A tyrosine projects from a helix of the transcriptional regulatory protein DesR, from Betaproteobacteria, into a site it shares with leucines, a second tyrosine and several charged residues. DesR is the target here, and the binder is a 63-residue miniprotein.

Target sequence, possibly a single domain of the protein: MPLRVFLVEDNPAIRERLIESLTATGSIDVVGHAETERQAVEALSDGSWDAVLLDLQLKQGTGLGVLRAIAPSRPLGAKILVLTTYAIPQYRDRSLALGADAFFDKSQEYERAVDMLSELARSRSAPA

Starting binder: SITEADVRRLVQVAKRKLGLSDGQARRLLALARRNAADPVHAHVFIFSFIENPEHEQFREVLQ

In silico complex, binder last:
Amino acid sequence: MPLRVFLVEDNPAIRERLIESLTATGSIDVVGHAETERQAVEALSDGSWDAVLLDLQLKQGTGLGVLRAIAPSRPLGAKILVLTTYAIPQYRDRSLALGADAFFDKSQEYERAVDMLSELARSRSAPA
Amino acid sequence: SITEADVRRLVQVAKRKLGLSDGQARRLLALARRNAADPVHAHVFIFSFIENPEHEQFREVLQ
């Protein structure tokens, strides 16, 4: 069964590229997206996700606001990966302190974020 | 770590890059503080303005 990934990304071109990259192998299903903090918190509250790929700059609010809202009550084993344009060390430190599992620079580490989610999808599918 | 002084410095960067008035810069700082739990959060918020000043959440800044 595919890994359910939710995208919090307000740029449509980047979102389309992410969907193409993530779903290329068939092991990941992109189950939804949000462009704002409010949308993301609302959509992620039902627990129907295995991982979220989260941008910090959003149309409304911030990805740090999303992280604060969802990390304490995330589904068991769910992963939160930050992928953001202004990837300065202080944002990384705060994101990790708030419960992010990884932090990636969108311009330099896009493929590493995709690879991590693909690895998670493979490891989750491994026989017990 | 990011301090309050760093937040104020980023507001000045935004002011220069986008040609904001003093009043607009003050409104940006106030909006960021209202929408953020801490200075790091405020700093992220201000970069969102720099990247996309036309977004609805920033309307009061540009009035």

All structures and effects on binding described here are computed by a structure prediction model, not measured at the bench.

The binder starts with its third helix lying across the site. Its Val44 sits against target Leu56, Thr62, Leu64 and Tyr91, the projecting tyrosine, while its Phe47 and Glu51 meet target Tyr86. From the flanking loops, binder Asp38 forms a salt bridge with target Arg94, and binder Gln57 hydrogen-bonds to the target backbone at Leu58, Lys59 and Gly61. Each candidate is made from, and compared with, the best design so far, called the template.

The first candidate carries Glu51→Leu, which is predicted to stabilize the complex. The glutamate, late in the third helix, rests against target Tyr86, whereas the leucine leans on target Gln57. An uncharged side chain may be easier to bury here, enough to offset the loss of a hydrogen bond between the backbone of binder Val44 and target Tyr91. Leu51 enters the template.

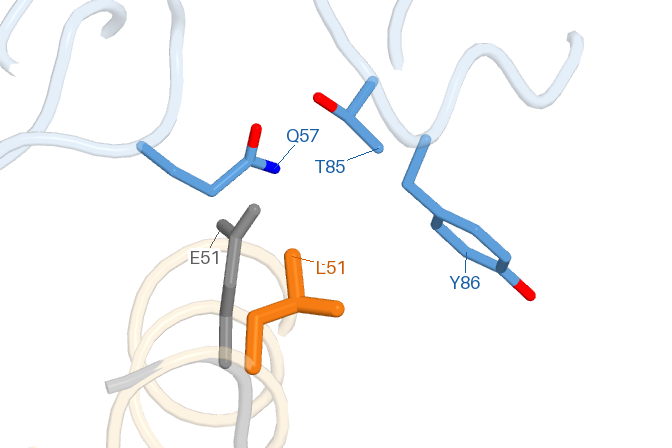
Glu51→Leu beside target Gln57, Thr85 and Tyr86, with the old side chain in gray, the new one in orange and target residues in blue. In every panel, a dashed line is a polar contact in that particular model; some don't hold up in repeat predictions, and the text doesn't count them.

Ala37→Leu, in the loop before the third helix, is predicted to destabilize the complex. Both side chains touch target Arg68, so the added bulk finds no new partner, though that does not explain the decline. The template keeps Ala37.

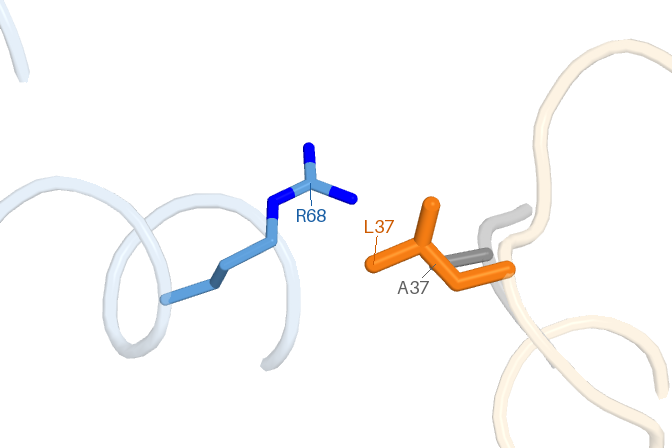
Ala37→Leu next to target Arg68.

With Val44→Gln, the prediction is a strongly destabilized complex. Valine nests among target Leu56, Thr62, Leu64 and Tyr91, but the glutamine candidate cannot be placed reliably on the target. A longer side chain ending in a polar amide probably fits this largely nonpolar hollow poorly. Val44 stays.

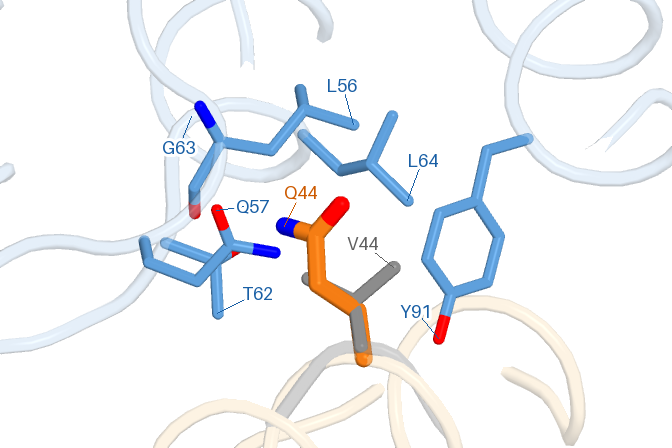
Val44→Gln laid onto the template's pose, among target Leu56, Thr62, Leu64 and Tyr91.

One position earlier in the helix, His43→Trp is predicted to destabilize the complex severely. The histidine lies against target Tyr91 and hydrogen-bonds to it through both side chain and backbone. With tryptophan no dependable binding arrangement emerges, perhaps because the double ring is too large for the space. The swap is dropped.

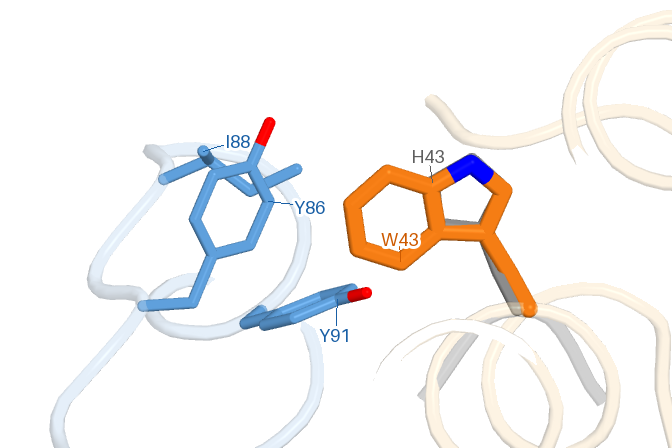
His43→Trp superimposed on the template's pose, near target Tyr86, Ile88 and Tyr91.

The swap Phe47→His is predicted to stabilize the complex greatly. In the template, this helix phenylalanine touches only target Tyr86. Histidine keeps that contact and also reaches target Tyr91, resting against it and forming a hydrogen bond. Elsewhere, binder Val44 regains its backbone hydrogen bond to Tyr91, binder Leu51 meets target Thr85, and binder Ala37 draws away from target Arg68. A compact ring with polar nitrogens seems well matched to tyrosines, which offer both flat surface and a hydroxyl. His47 is carried forward.

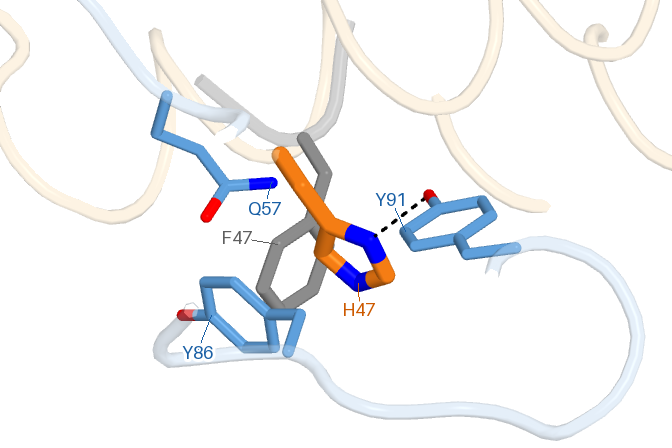
Phe47→His with target Gln57, Tyr86 and Tyr91.

A candidate combining Asp38→Glu, His47→Asn and Ile50→Leu is predicted to destabilize the complex sharply. Glu38 preserves the salt bridge to target Arg94. Asn47 still touches target Tyr86 and hydrogen-bonds to Tyr91, but no longer packs against the latter. Ile50 only grazes Tyr86, and Leu50 has no consistent partner. Binder Val40 gains target Leu64, while binder Ile2 loses Tyr91. Removing the ring at 47 is a plausible cause, but the three swaps cannot be separated, and none is kept.

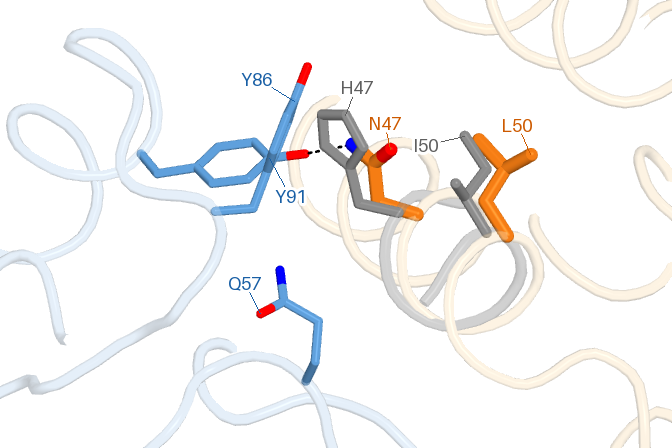
His47→Asn and Ile50→Leu near target Gln57, Tyr86 and Tyr91.

Phe45→Tyr leaves the predicted stability about unchanged. Either ring extends from the helix to target Thr62, and the added hydroxyl picks up no hydrogen bond across the interface. The template retains Phe45.

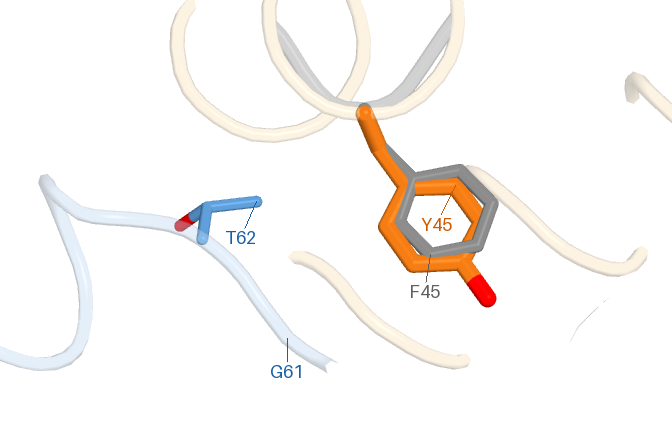
Phe45→Tyr beside target Gly61 and Thr62.

In the loop after the helix, His55→Arg is predicted to destabilize the complex. Histidine contacts target Lys59, and arginine adds target Leu58 and a salt bridge to target Asp10. These richer contacts do not account for the result, although ordering a long side chain and stripping water from charges can be costly. The template is unchanged.

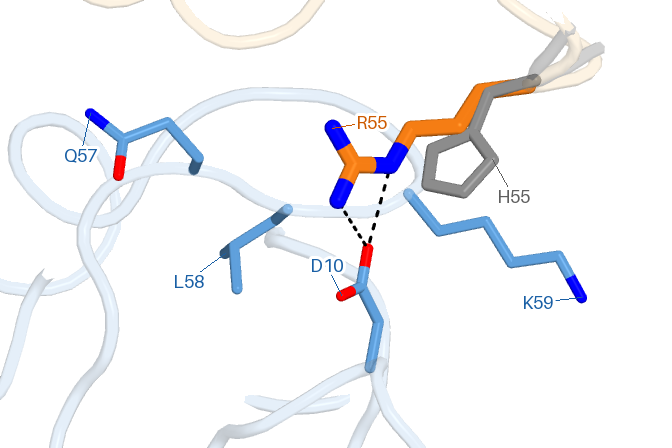
His55→Arg with target Asp10, Gln57, Leu58 and Lys59.

Together, Ile2→His, Val40→Asp and Gln57→Tyr are predicted to destabilize the complex heavily. In the template, Ile2 near the binder's amino terminus touches target Gln90 and Tyr91, Val40 on the helix touches target Arg94, and binder Gln57 hydrogen-bonds to the backbone of target Leu58, Lys59 and Gly61. The candidate has no trustworthy placement. Losing the two nonpolar side chains, the amide, or all three could be responsible. All are discarded.

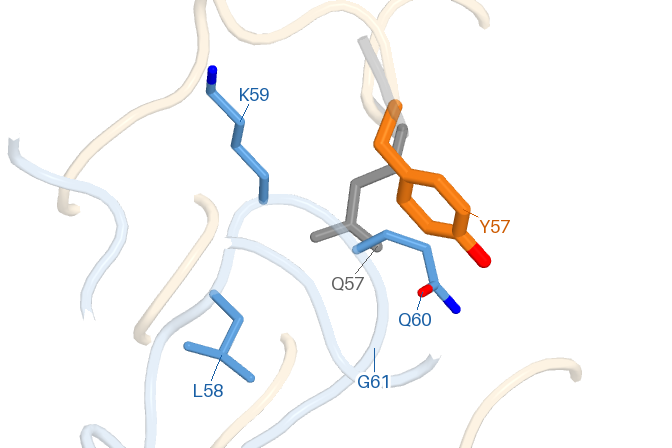
Binder Gln57→Tyr laid onto the template's pose, along target Leu58, Lys59, Gln60 and Gly61.

His41→Glu, early in the third helix, is predicted to stabilize the complex. The template's histidine only skims target Thr62, Leu64, Gly65 and Arg68. Glutamate settles against Thr62 and Leu64, hydrogen-bonds to Thr62 and forms a salt bridge with Arg68. It also comes near the negative charge of target Glu37, a repulsion the gains apparently outweigh. Glu41 joins the template.

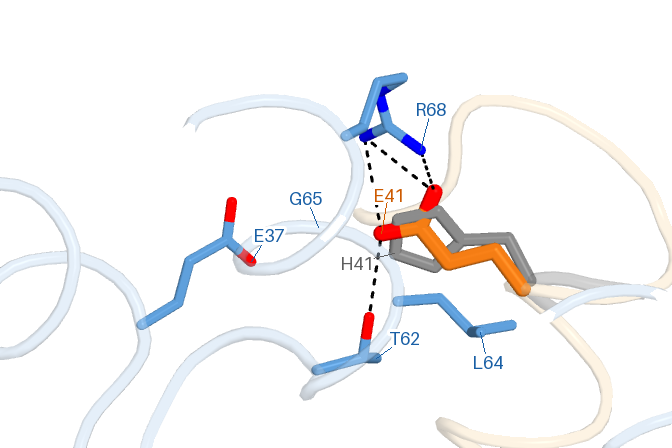
His41→Glu among target Glu37, Thr62, Leu64, Gly65 and Arg68.

For Ala37→Leu, Ser48→Ala and His55→Arg in combination, predicted stability holds roughly level. Leu37 makes fuller contact with target Arg68, and Ala48 on the helix touches target Gln57 as the serine does. Arg55 pairs with target Asp10 and lies along target Gln57, Leu58 and Lys59. Binder Leu51 gains target Tyr86, while binder Gln57 loses its hydrogen bond to the Lys59 backbone. Two of these swaps are unfavorable alone on earlier templates, so either Ala48 compensates or their effects depend on context. The template stands.

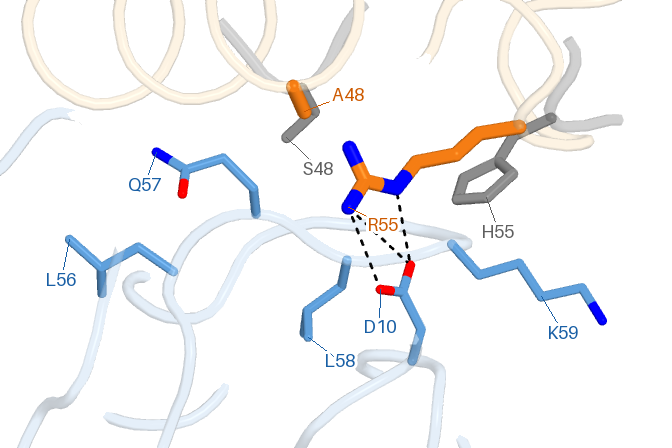
His55→Arg and Ser48→Ala near target Asp10, Leu56, Gln57, Leu58 and Lys59.

Val44→Leu is predicted to destabilize the complex by a wide margin. Leucine reaches the same target residues as valine, but the backbone hydrogen bond to target Tyr91 disappears. Binder Glu41 also loses its hydrogen bond and packing with target Thr62, although it moves clear of target Glu37 and binder Leu51 gains target Tyr86. One extra carbon and different branching may be enough to shift the helix in its seat. Valine remains.

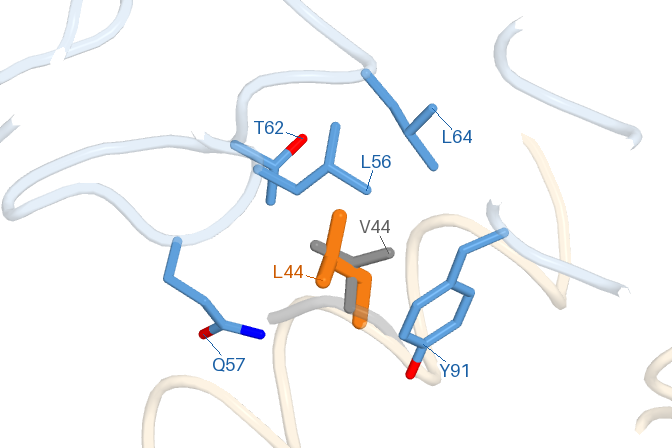
Val44→Leu among target Leu56, Thr62, Leu64 and Tyr91.

The candidate with His55→Tyr is predicted to be about as stable a partner as the template. Tyrosine keeps the contact with target Lys59, adds target Leu58, and both touches and hydrogen-bonds to target Asp10, while binder Leu51 picks up target Tyr86. The added contacts bring no evident benefit, and the swap is not adopted.

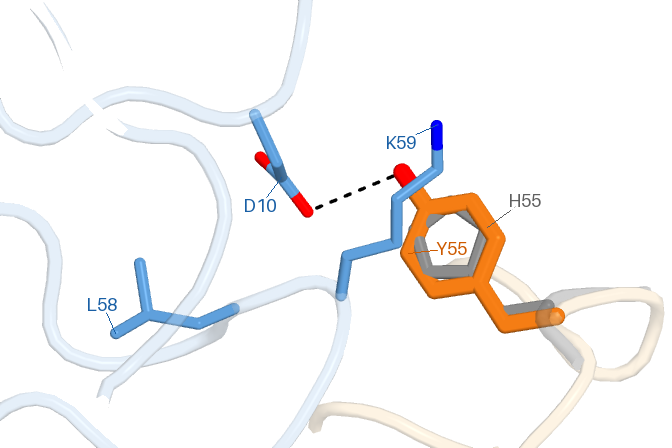
His55→Tyr beside target Asp10, Leu58 and Lys59.

His47→Pro brings a large predicted destabilization. Proline touches target Gln57 and Tyr86 but gives up histidine's packing and hydrogen bond with Tyr91. Binder Glu41 comes away from target Thr62, while the binder's Val44 backbone bonds to target Gln57 and its Leu51 meets Tyr86. Proline lacks the backbone amide hydrogen that a helix uses, so distortion may compound the lost contacts. His47 stays.

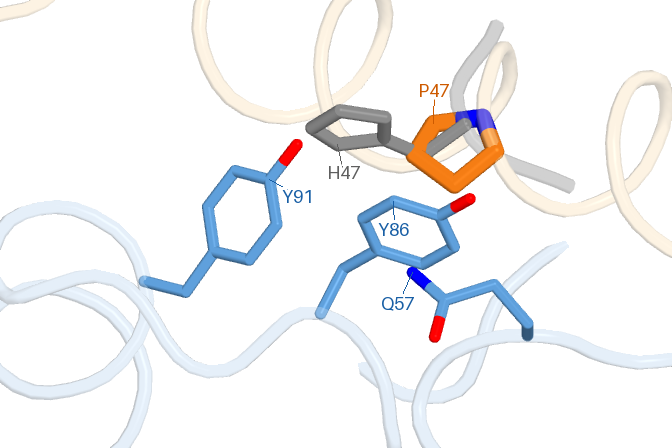
His47→Pro with target Gln57, Tyr86 and Tyr91.

At the same position, His47→Tyr is predicted to destabilize the complex. Like the earlier phenylalanine, tyrosine contacts target Tyr86 alone, without histidine's two interactions with Tyr91. An aromatic ring evidently is not sufficient, and the size of the ring and placement of its polar atom probably matter. The template keeps histidine.

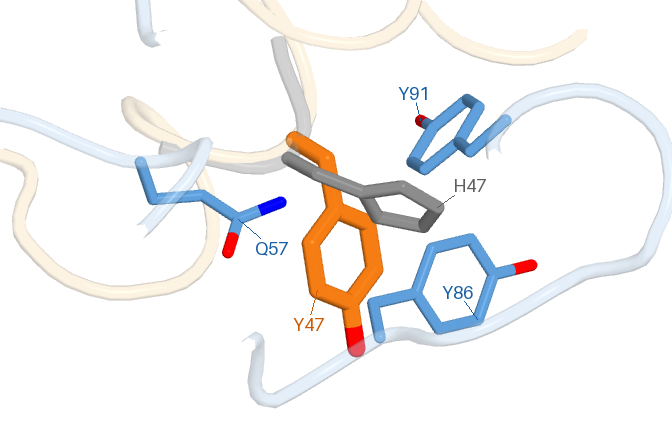
His47→Tyr beside target Gln57, Tyr86 and Tyr91.

Val44→Arg is predicted to destabilize the complex drastically. In place of valine's close fit against target Leu56, Thr62, Leu64 and Tyr91, there is no credible docked structure. The hollow likely has neither room for arginine nor a way to satisfy its charge, and the swap is set aside.

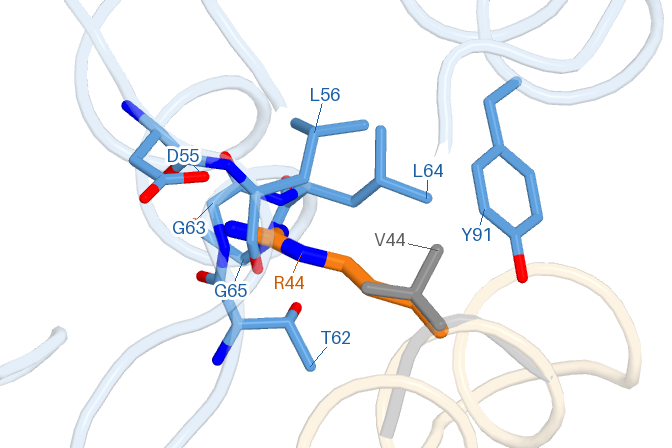
Val44→Arg superimposed on the template's pose, near target Asp55, Leu56, Thr62, Leu64 and Tyr91.

Under Val44→Lys, the complex is likewise predicted to be far less stable. Again the binder finds no reliable position, so there are no new contacts to compare with valine's. Glutamine, leucine, arginine and lysine all reach farther than valine, which suggests size is the shared problem, with polarity an added burden for three of them. Val44 is retained.

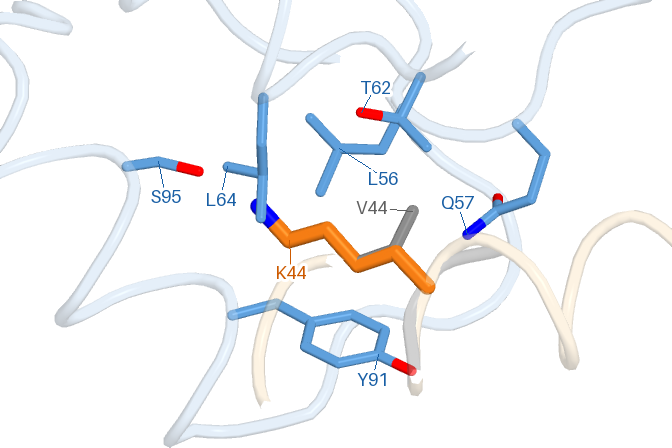
Val44→Lys laid onto the template's pose, near target Leu56, Thr62, Leu64, Tyr91 and Ser95.

His43→Phe, Ile50→Met and His55→Asn jointly make little difference to predicted stability. Phe43 loses histidine's side-chain hydrogen bond to target Tyr91, keeps the packing and backbone bond, and adds target Ile88. Met50 brushes target Tyr86 and Asn55 touches target Lys59, much as their predecessors do. Binder Leu51 gains Tyr86, whereas binder Ile2 and Phe45 lose target Tyr91 and Thr62, respectively. Gains and losses may cancel, and the template does not change.

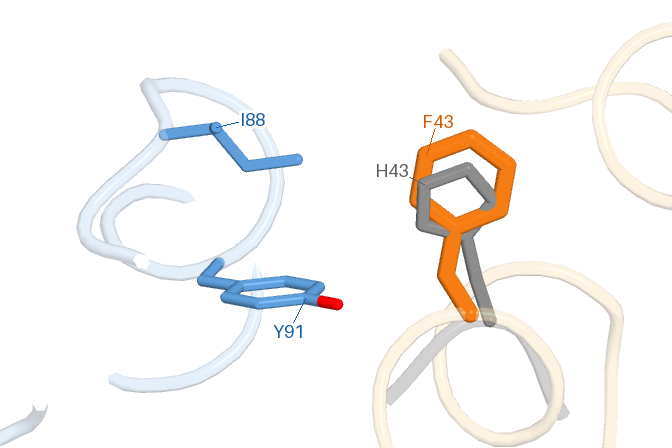
His43→Phe next to target Ile88 and Tyr91.

The combination of His43→Phe, Phe45→Tyr and His55→Arg is predicted to stabilize the complex. Phe43 again trades a side-chain hydrogen bond with target Tyr91 for nonpolar contact with target Ile88. Tyr45 covers target Gly61 as well as Thr62. Arg55 extends beyond target Lys59 to Gln57 and Leu58 and forms the salt bridge with target Asp10. Nearby, binder Glu56 now touches Lys59, and binder Gln57 bonds to the Lys59 backbone through its own backbone instead of its side chain. Binder Leu51 gains target Tyr86, and binder Ile2 loses Tyr91. Neither Tyr45 nor Arg55 helps alone on an earlier template, and Phe43 is never tried alone, so no single swap earns the credit. All three are kept.

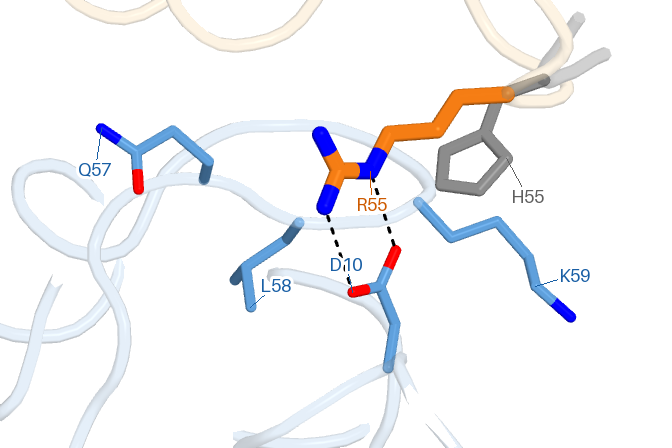
His55→Arg with target Asp10, Gln57, Leu58 and Lys59.

This candidate is the best overall. It carries Glu41, Phe43, Tyr45, His47, Leu51 and Arg55, its interface is modelled with confidence, and its complex is predicted to be far more stable than the starting one.

Final binder: SITEADVRRLVQVAKRKLGLSDGQARRLLALARRNAADPVEAFVYIHSFILNPEREQFREVLQ

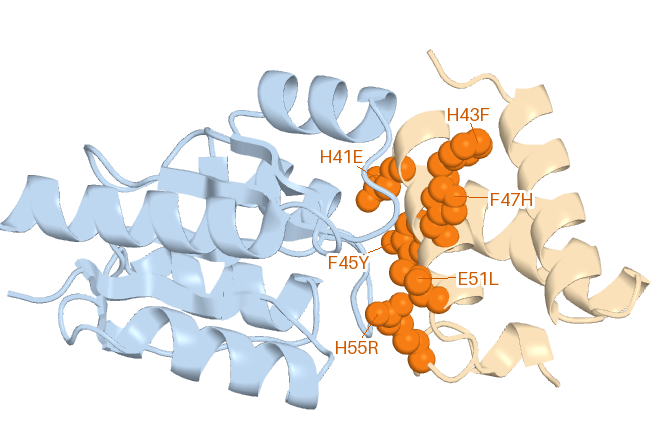
The whole final complex, with the target in pale blue, the binder in pale orange and side chains that differ from the start as orange spheres.

Against DesR, the predictions favor a helix seated closely on target Tyr91 and the neighboring Leu56, Thr62 and Leu64. Binder position 44 is best served by a small nonpolar side chain, with valine far ahead of every replacement tried. Position 47 favors histidine, which touches both target tyrosines and hydrogen-bonds to Tyr91. Around this center, the predictions prefer glutamate at 41, facing target Thr62 and Arg68, and leucine over glutamate at 51. Binder Asp38 and Val40 against target Arg94, and binder Gln57 along the target's loop backbone, persist from the start, though none is tested alone.

Phenylalanine at 43, tyrosine at 45 and arginine at 55 are favored as a set, and extra contacts at 55 bring no predicted gain by themselves. The swaps to avoid, by these predictions, are longer or charged side chains at 44, tryptophan at 43, and proline or a six-membered ring at 47.